The target was an antitoxin SocA-like Panacea domain-containing protein from Halobacteria, possibly represented here by a single domain.

Target sequence: MPGKAKLNDMIEYLVSHFSGNALTRTKLVKLLYLADRESYIARDRQISNLNYIKYHYGPYSEDIVDTLQEMDGDKIRELSGRSSNGTYYRYEANSDYEGSTLTREERAILKQVLREFEDTQTKQLVETVYDLDDLDSIEKYTPLLQDTNVNVEQRAVNS

The starting design was an 84-residue minibinder: MRISFEARGVLLEIVLYTEGGKNYARATVYTAEGEKYVFDIDKENLDEKFKELHKVLEENGALKNDDAADFLYNMVIEMDKFLQ

Predicted starting complex, target first:
């Protein structure tokens, strides 16, 4: 449960502080991954307890989608596009950020990730994520953010 | 089941269907110049066909629209689940 509370607060932080054009679901997933990756490199542990795998377009965890569905209508709001099937998604804050489980260090990581990438197009963000750890060479379904597949020399954010 | 998205003059249509007890997908791209690309997808060729589809959409500028990119990336997850 502690890692779940962290995930909820990470999502709330990102959604409430995002000032870019559109916070799509894909972009939100990649921003979460980048924050957990930065934490993994800096502190030898993620902020969340998510288990990211290499999937069709890079890092993914089904738990993120489940959590977004749980949070919809409370701290965040999910907007779906033209299709009633919800084939694309955007997220907006429903309230000011009130999260209480993130440390100052963890919030600094999230702020850094937002400043670096909030104006980056979704496709370009996916490409950036692929380049950091050479994900093209990693087989689908492989767990990510492991010592064997994180290139610690490749930082996503400039400090 | 038929789903479509249009961006930057490019139309993507995806049909999910079952035939002979096996699940399939057909993706069709219509470009602004009137070209047509058809991708017949099953669980064995999903990765290869989706890379080809992505390339056509990218070369025609469709993925510069963030919602179109999000649509495509969510759709491959749904197709994978369906094609089981």
């Amino acid at each position: 449960m502690p890692g779940k509370a962290k995930l909820n607060d990470m999502i709330e932080y990102l959604v409430s502080h995002f000032s870019g054009n559109a916070l799509t679901r894909t972009k939100l997933v990649k921003l979460l991954y980048l924050a957990d990756r930065e934490s993994y490199i800096a502190r030898d542990r993620q902020i969340s307890n998510l288990n990211y795998i290499k999937y069709h377009y890079g890092p993914y965890s089904e738990d993120i989608v489940d959590t977004l569905q749980e949070m919809d209508g409370d701290k965040i709001r999910e907007l779906s596009g033209r299709s009633s099937n919800g084939t694309y998604y955007r997220y907006e804050a429903n309230s000011d950020y009130e999260g209480s489980t993130l440390t100052r260090e963890e919030r600094a990581i999230l702020k850094q990730v937002l400043r670096e990438f909030e104006d980056t197009q979704t496709k370009q963000l996916v490409e950036t994520v692929y380049d950091l750890d050479d994900l093209d060479s990693i087989e689908k379904y492989t767990p990510l953010l492991q010592d064997t597949n994180v290139n610690v020399e490749q930082r996503a954010v400039n400090s | 089941m038929r789903i479509s998205f249009e961006a930057r003059g490019v139309l993507l249509e995806i049909v999910l269907y079952t035939e002979g007890g096996k699940n399939y997908a057909r993706a069709t791209v219509y470009t602004a110049e009137g070209e047509k690309y058809v991708f017949d997808i099953d669980k064995e060729n999903l990765d290869e066909k989706f890379k080809e589809l992505h390339k056509v959409l990218e070369e025609n500028g469709a993925l510069k629209n963030d919602d179109a990119a999000d649509f495509l990336y969510n759709m491959v997850i749904e197709m994978d689940k369906f094609l089981q």

The site on the target combined helical residues such as Thr26, Lys27, Thr122 and Lys123, the strand residues Tyr89 and Arg90, and loops bearing Tyr55, His56, Tyr57, Thr87, Tyr88 and Lys140. The binder faced it with its second helix, flanked by its first helix, a loop and its first strand.

All structures and outcomes below were computed rather than measured, so they are plausible but untested predictions. Each mutant carried script-chosen substitutions in the binder and was compared with the incumbent, the best design at that point.

## Mutant 1: position 63

Summary for arginine in place of Leu63: a predicted setback. The leucine, in a binder loop, had rested against the target's Lys123, which the arginine only grazed. The binder also lost packing between its Glu58 and that lysine, and between its Phe5 and the target's Tyr88. A positive side chain was probably a poor neighbor for lysine, whose hydrocarbon stem had suited leucine.

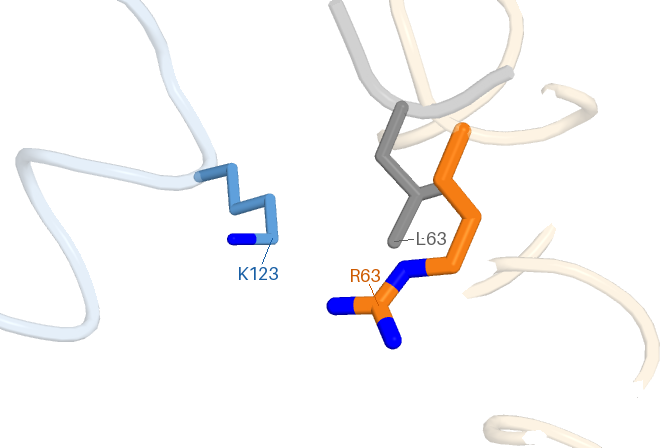
Arginine in place of the binder's Leu63 beside the target's Lys123, with the old side chain in gray, the new one in orange and the target residue in blue. Only one of the repeated predictions is pictured each time, with dashes for its possible hydrogen bonds; the description keeps to bonds found in a majority of the models.

## Mutant 2: positions 76 and 81

The thing to know about leucine in place of Val76, with arginine in place of Lys81, is that the pair weakened the predicted interaction. On the binder's second helix, Leu76 reached the target's Tyr57 as well as His56, and Arg81 kept the salt bridge to the target's Glu62. Elsewhere, a hydrogen bond to the target's His56 appeared and one to its Gln121 disappeared. These contacts did not clearly explain the decline.

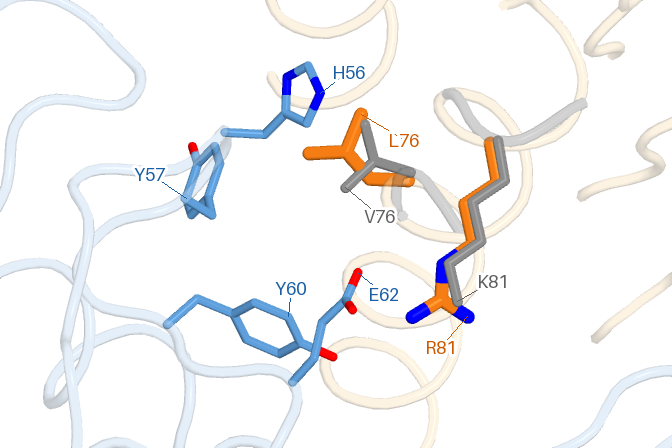
Leucine in place of the binder's Val76 and arginine in place of its Lys81, with the target's His56, Tyr57, Tyr60 and Glu62.

## Mutant 3: position 81

Predicted binding with glutamate in place of Lys81 was on par with that of the incumbent. Reversing the charge removed the salt bridge to the target's Glu62 and left the position without a lasting partner. That bridge apparently contributed little, and the starting design stayed in place.

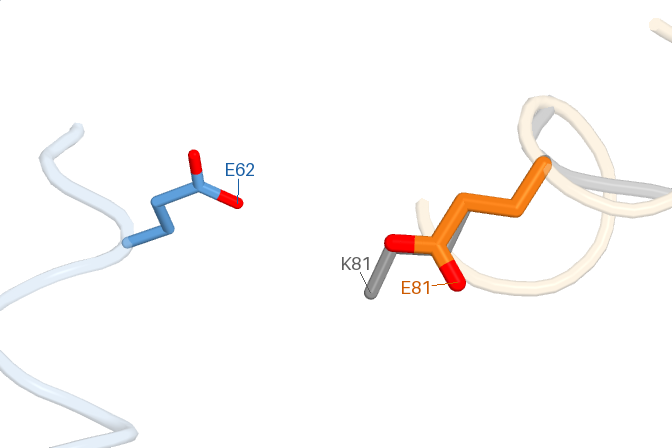
Glutamate in place of the binder's Lys81, with the target's Glu62.

## Mutant 4: positions 66 and 73

The binder received leucine in place of Asp66 and threonine in place of Tyr73, and the outcome for predicted binding was a steep decline. Both positions lay on the second helix. The aspartate had formed a salt bridge with the target's Lys27 and a hydrogen bond to the backbone of its Thr122, while the tyrosine had nestled among the target's Thr26, Tyr57, Thr122 and Val126. The mutant could not be placed reliably on the target. Losing the polar anchor, the broad aromatic surface or both may have been responsible.

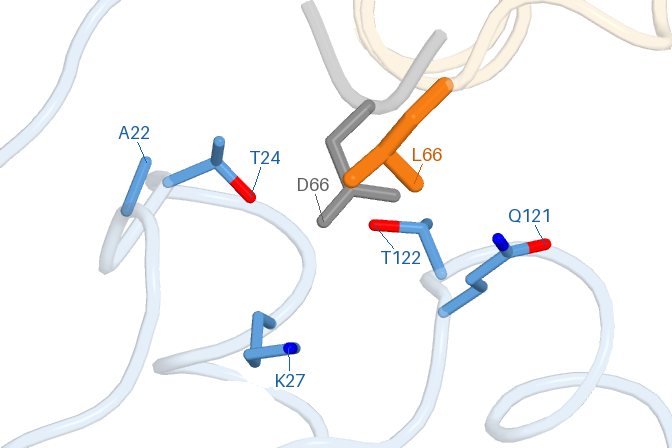
Leucine in place of the binder's Asp66, with the target's Ala22, Thr24, Lys27, Gln121 and Thr122.

## Mutant 5: positions 3 and 81

Summary for glutamine in place of Ile3 and asparagine in place of Lys81: a neutral change in predicted binding. On the first strand, the isoleucine had only brushed the target's Asn85 and Thr87, whereas glutamine lay against the target's Gly86 and hydrogen-bonded to the backbone of its Thr87. The asparagine gave up the bridge to the target's Glu62 and just reached its Tyr55. The bridge again looked dispensable, and neither substitution was kept.

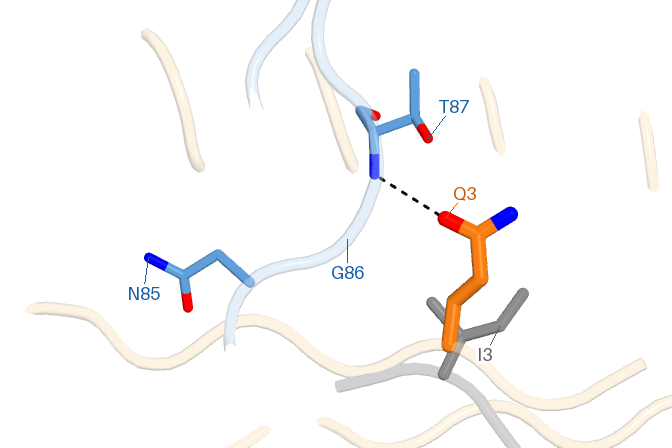
Glutamine in place of the binder's Ile3, with the target's Asn85, Gly86 and Thr87.

## Mutant 6: positions 66 and 73

The thing to know about glycine in place of Asp66, with glutamate in place of Tyr73, is that the pair greatly weakened the modelled interaction. No dependable bound arrangement emerged. Glycine had no side chain to offer the target's Lys27 and tends to destabilize helices, while glutamate put a charge where a ring had met the target's Tyr57 and Val126. Either could have caused the loss.

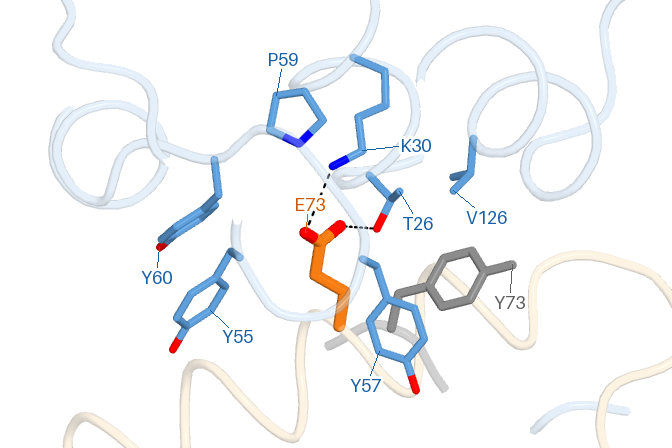
Glutamate in place of the binder's Tyr73, with the target's Thr26, Lys30, Tyr55, Tyr57, Pro59, Tyr60 and Val126.

## Mutant 7: position 71

Computed binding with aspartate in place of Phe71 was worse than that of the incumbent. This second-helix position still touched the target's Thr87, but other binder residues lost contacts with the target's Tyr88, Gln121 and Lys123. The scattered losses suggested that the large nonpolar ring had helped seat the binder in a way a small acid could not.

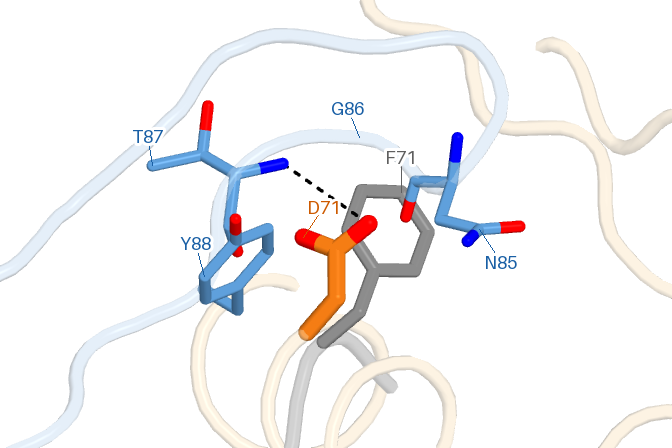
Aspartate in place of the binder's Phe71, with the target's Asn85, Gly86, Thr87 and Tyr88.

## Mutant 8: position 50

One change was made to the binder, alanine in place of Phe50, and the outcome for predicted binding was a large improvement. The phenylalanine, on the first helix, had made no consistent contact with the target, and the alanine only skimmed the target's Tyr57. The new contacts arose elsewhere: the binder's Met75 settled against the target's Thr87, and the binder's Asp80 formed a salt bridge with the target's Lys140. Removing the bulky ring may have let the second helix sit more snugly. This mutant became the incumbent.

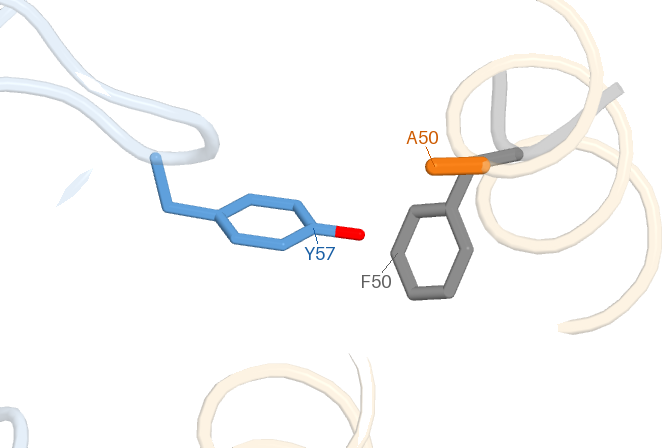
Alanine in place of the binder's Phe50, with the target's Tyr57.

## Mutant 9: positions 3 and 58

Summary for alanine in place of Ile3 and aspartate in place of Glu58: a predicted improvement. In the incumbent, the isoleucine had leaned on the target's Thr87, whereas alanine made only glancing contact with the target's Ser84, Asn85 and Thr87. On the first helix, the shorter acid kept its packing and salt bridge with the target's Lys123 and remained near the like charge of its Glu127.

The backbones of the binder's Arg2 and Ala50 gained hydrogen bonds to the target's Asn85 and Tyr57, respectively. Smaller side chains perhaps allowed a closer approach, though neither substitution was tested alone. Both were carried forward.

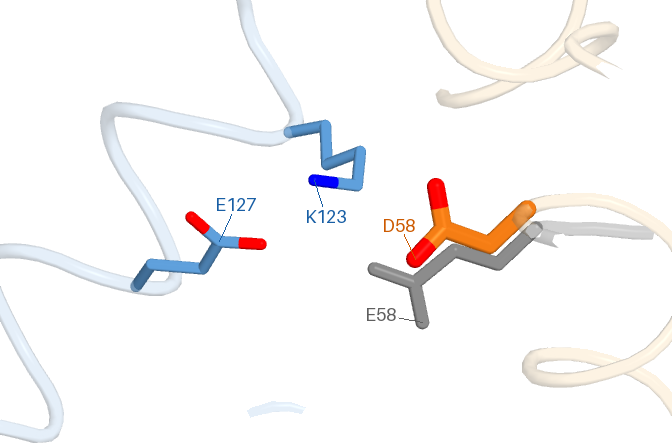
Aspartate in place of the binder's Glu58, with the target's Lys123 and Glu127.

## Mutant 10: positions 63 and 66

The thing to know about aspartate in place of Leu63, with arginine in place of Asp66, is that the pair sharply weakened the predicted interaction. The binder's position on the target became uncertain. The old residues had supplied packing against the target's Lys123 and a salt bridge to its Lys27. Repulsion between the arginine and the target's Lys27 was a plausible cause, but losing the leucine may also have mattered.

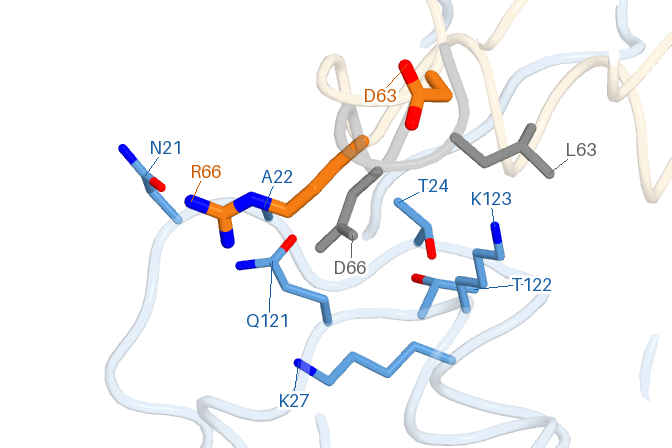
Arginine in place of the binder's Asp66 and aspartate in place of its Leu63, with the target's Asn21, Ala22, Thr24, Lys27, Gln121, Thr122 and Lys123.

## Mutant 11: positions 5 and 64

Predicted binding with isoleucine in place of Phe5 and glutamate in place of Lys64 was better than that of the incumbent. The strand residue still lay against the target's Tyr88, and the loop residue still bonded through its backbone to the target's Gln121. The binder's Ala3 gained packing on the target's Thr87, while its Ala50 lost the bond to the target's Tyr57 and its Asp66 lost packing on the target's Gln121.

This exchange did not readily explain the gain, although extra negative charge may have suited a region holding the target's Lys27 and Lys123. Both substitutions passed into the new incumbent.

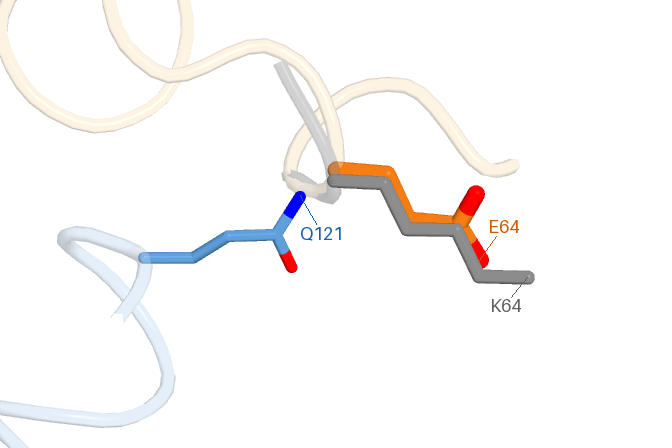
Glutamate in place of the binder's Lys64, with the target's Gln121.

## Mutant 12: positions 50 and 70

The binder received arginine in place of Ala50 and proline in place of Asp70, and the outcome for computed binding was a large decline. No trustworthy complex was obtained. From the second helix, the aspartate had hydrogen-bonded to the backbone of the target's Arg25, Thr26 and Tyr89 and to the side chain of its Thr26. Proline could not supply those bonds and may have bent the helix, while arginine restored bulk where trimming had helped. Their effects could not be separated.

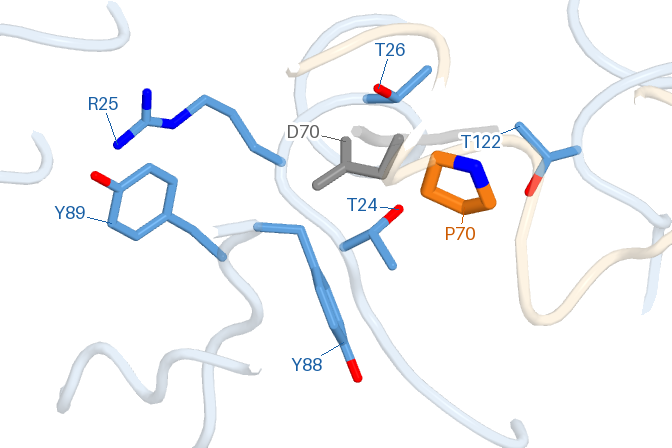
Proline in place of the binder's Asp70, with the target's Thr24, Arg25, Thr26, Tyr88, Tyr89 and Thr122.

## Mutant 13: positions 2 and 47

Summary for leucine in place of Arg2 and tyrosine in place of Asp47: a setback for predicted binding. The first strand lost its backbone bond to the target's Asn85. On the first helix, tyrosine lay against the target's His56 and Lys140 but could not replace the aspartate's salt bridge to that lysine, and the bridge from the binder's Asp80 vanished too. New contacts, including some with the target's Tyr57 and Gln121, apparently did not compensate.

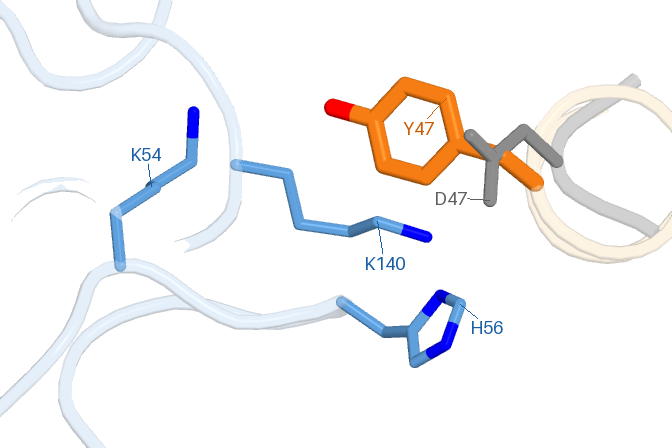
Tyrosine in place of the binder's Asp47, with the target's Lys54, His56 and Lys140.

## Mutant 14: position 70

The thing to know about glutamate in place of Asp70 is that it greatly weakened the predicted interaction. Glutamate retained the packing on the target's Thr24 and Tyr88 and the hydrogen bonds to its Arg25 and Thr26, but lost the bond to the backbone of its Tyr89. The binder's Ala3 also lost its packing against the target's Thr87. With charge unchanged, the likely problem was length: one extra methylene seemed too much for a site defined by backbone geometry.

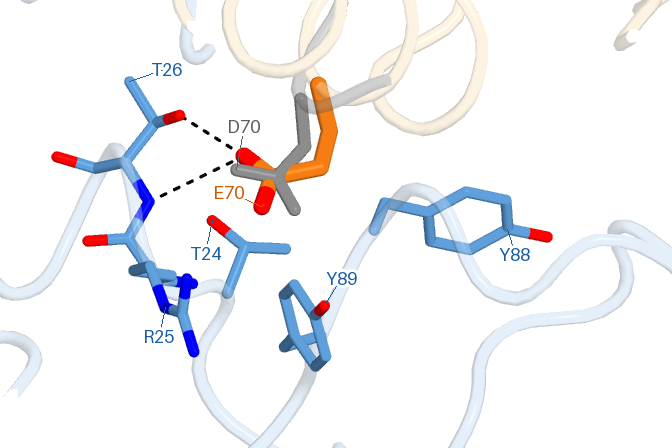
Glutamate in place of the binder's Asp70, with the target's Thr24, Arg25, Thr26, Tyr88 and Tyr89.

## Mutant 15: positions 54 and 74

Modelled binding with methionine in place of His54 and glutamine in place of Asn74 was worse than that of the incumbent. On the first helix, methionine met the target's Tyr57 as histidine had. On the second, glutamine traded a hydrogen bond to the backbone of the target's Thr87 for bonds to its Arg25 and Thr26, and the binder's Asp70 lost its bond to that arginine's backbone. The longer amide may have intruded on the aspartate's network, though a cost from methionine could not be excluded.

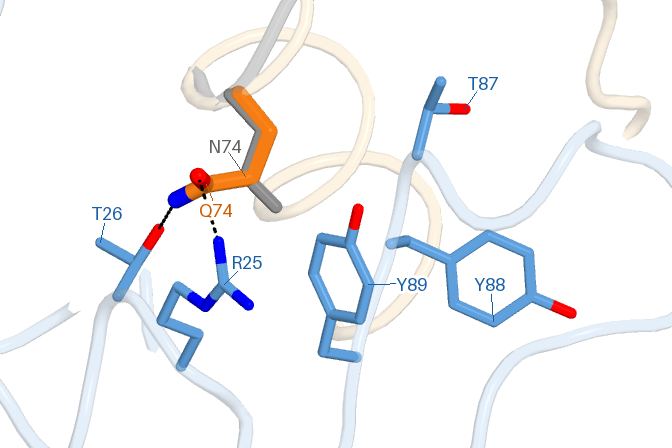
Glutamine in place of the binder's Asn74, with the target's Arg25, Thr26, Thr87, Tyr88 and Tyr89.

## Mutant 16: position 47

One change was made to the binder, proline in place of Asp47, and the outcome for predicted binding was a decline. Proline scarcely reached the target's Lys140, which lost its salt bridges to both this position and the binder's Asp80, while new contacts formed with the target's Tyr57. The same pattern in mutant 13 pointed to the missing acid, although proline may also have strained the first helix.

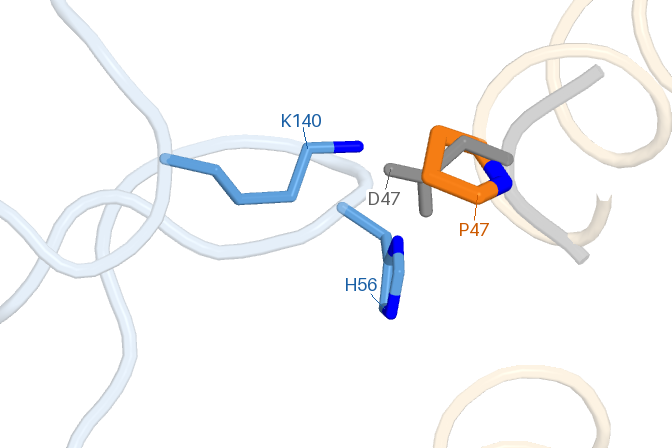
Proline in place of the binder's Asp47, with the target's His56 and Lys140.

## The best design and what the target favored

Mutant 11 was the best overall, with predicted binding far better than that of the starting design. It carried alanine in place of Ile3 and of Phe50, isoleucine in place of Phe5, aspartate in place of Glu58 and glutamate in place of Lys64.

Final sequence: MRASIEARGVLLEIVLYTEGGKNYARATVYTAEGEKYVFDIDKENLDEKAKELHKVLDENGALENDDAADFLYNMVIEMDKFLQ

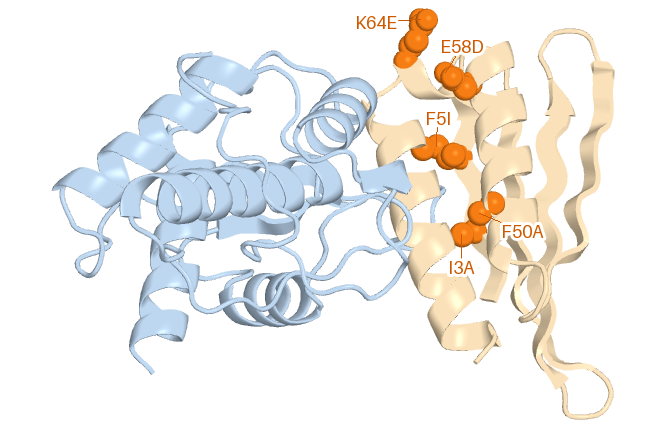
The whole final complex, with the target in pale blue, the binder in pale orange and side chains that differ from the start as orange spheres.

The predictions favored an interface carried by the binder's second helix. The clearest preference was for aspartate at position 70, reaching the backbone of the target's Arg25, Thr26 and Tyr89. The binder's Asp66, paired with the target's Lys27, and its broadly packed Tyr73 also appeared important, though neither was changed alone. Phenylalanine was preferred to aspartate at binder position 71, and paired substitutions gave weaker support for keeping the binder's compact Asn74 and Val76.

Around that helix, the predictions favored a small residue at binder position 50, leucine at 63, and an acid at 47 facing the target's Lys140. The binder's Ala3 with Asp58, and Ile5 with Glu64, were supported only as pairs, while its position 81 tolerated losing its salt bridge. The predictions argued against bulk at binder position 50, positive charge beside the target's Lys27 or Lys123, proline in place of the helical aspartates, and lengthening the acid at binder position 70 by even one carbon.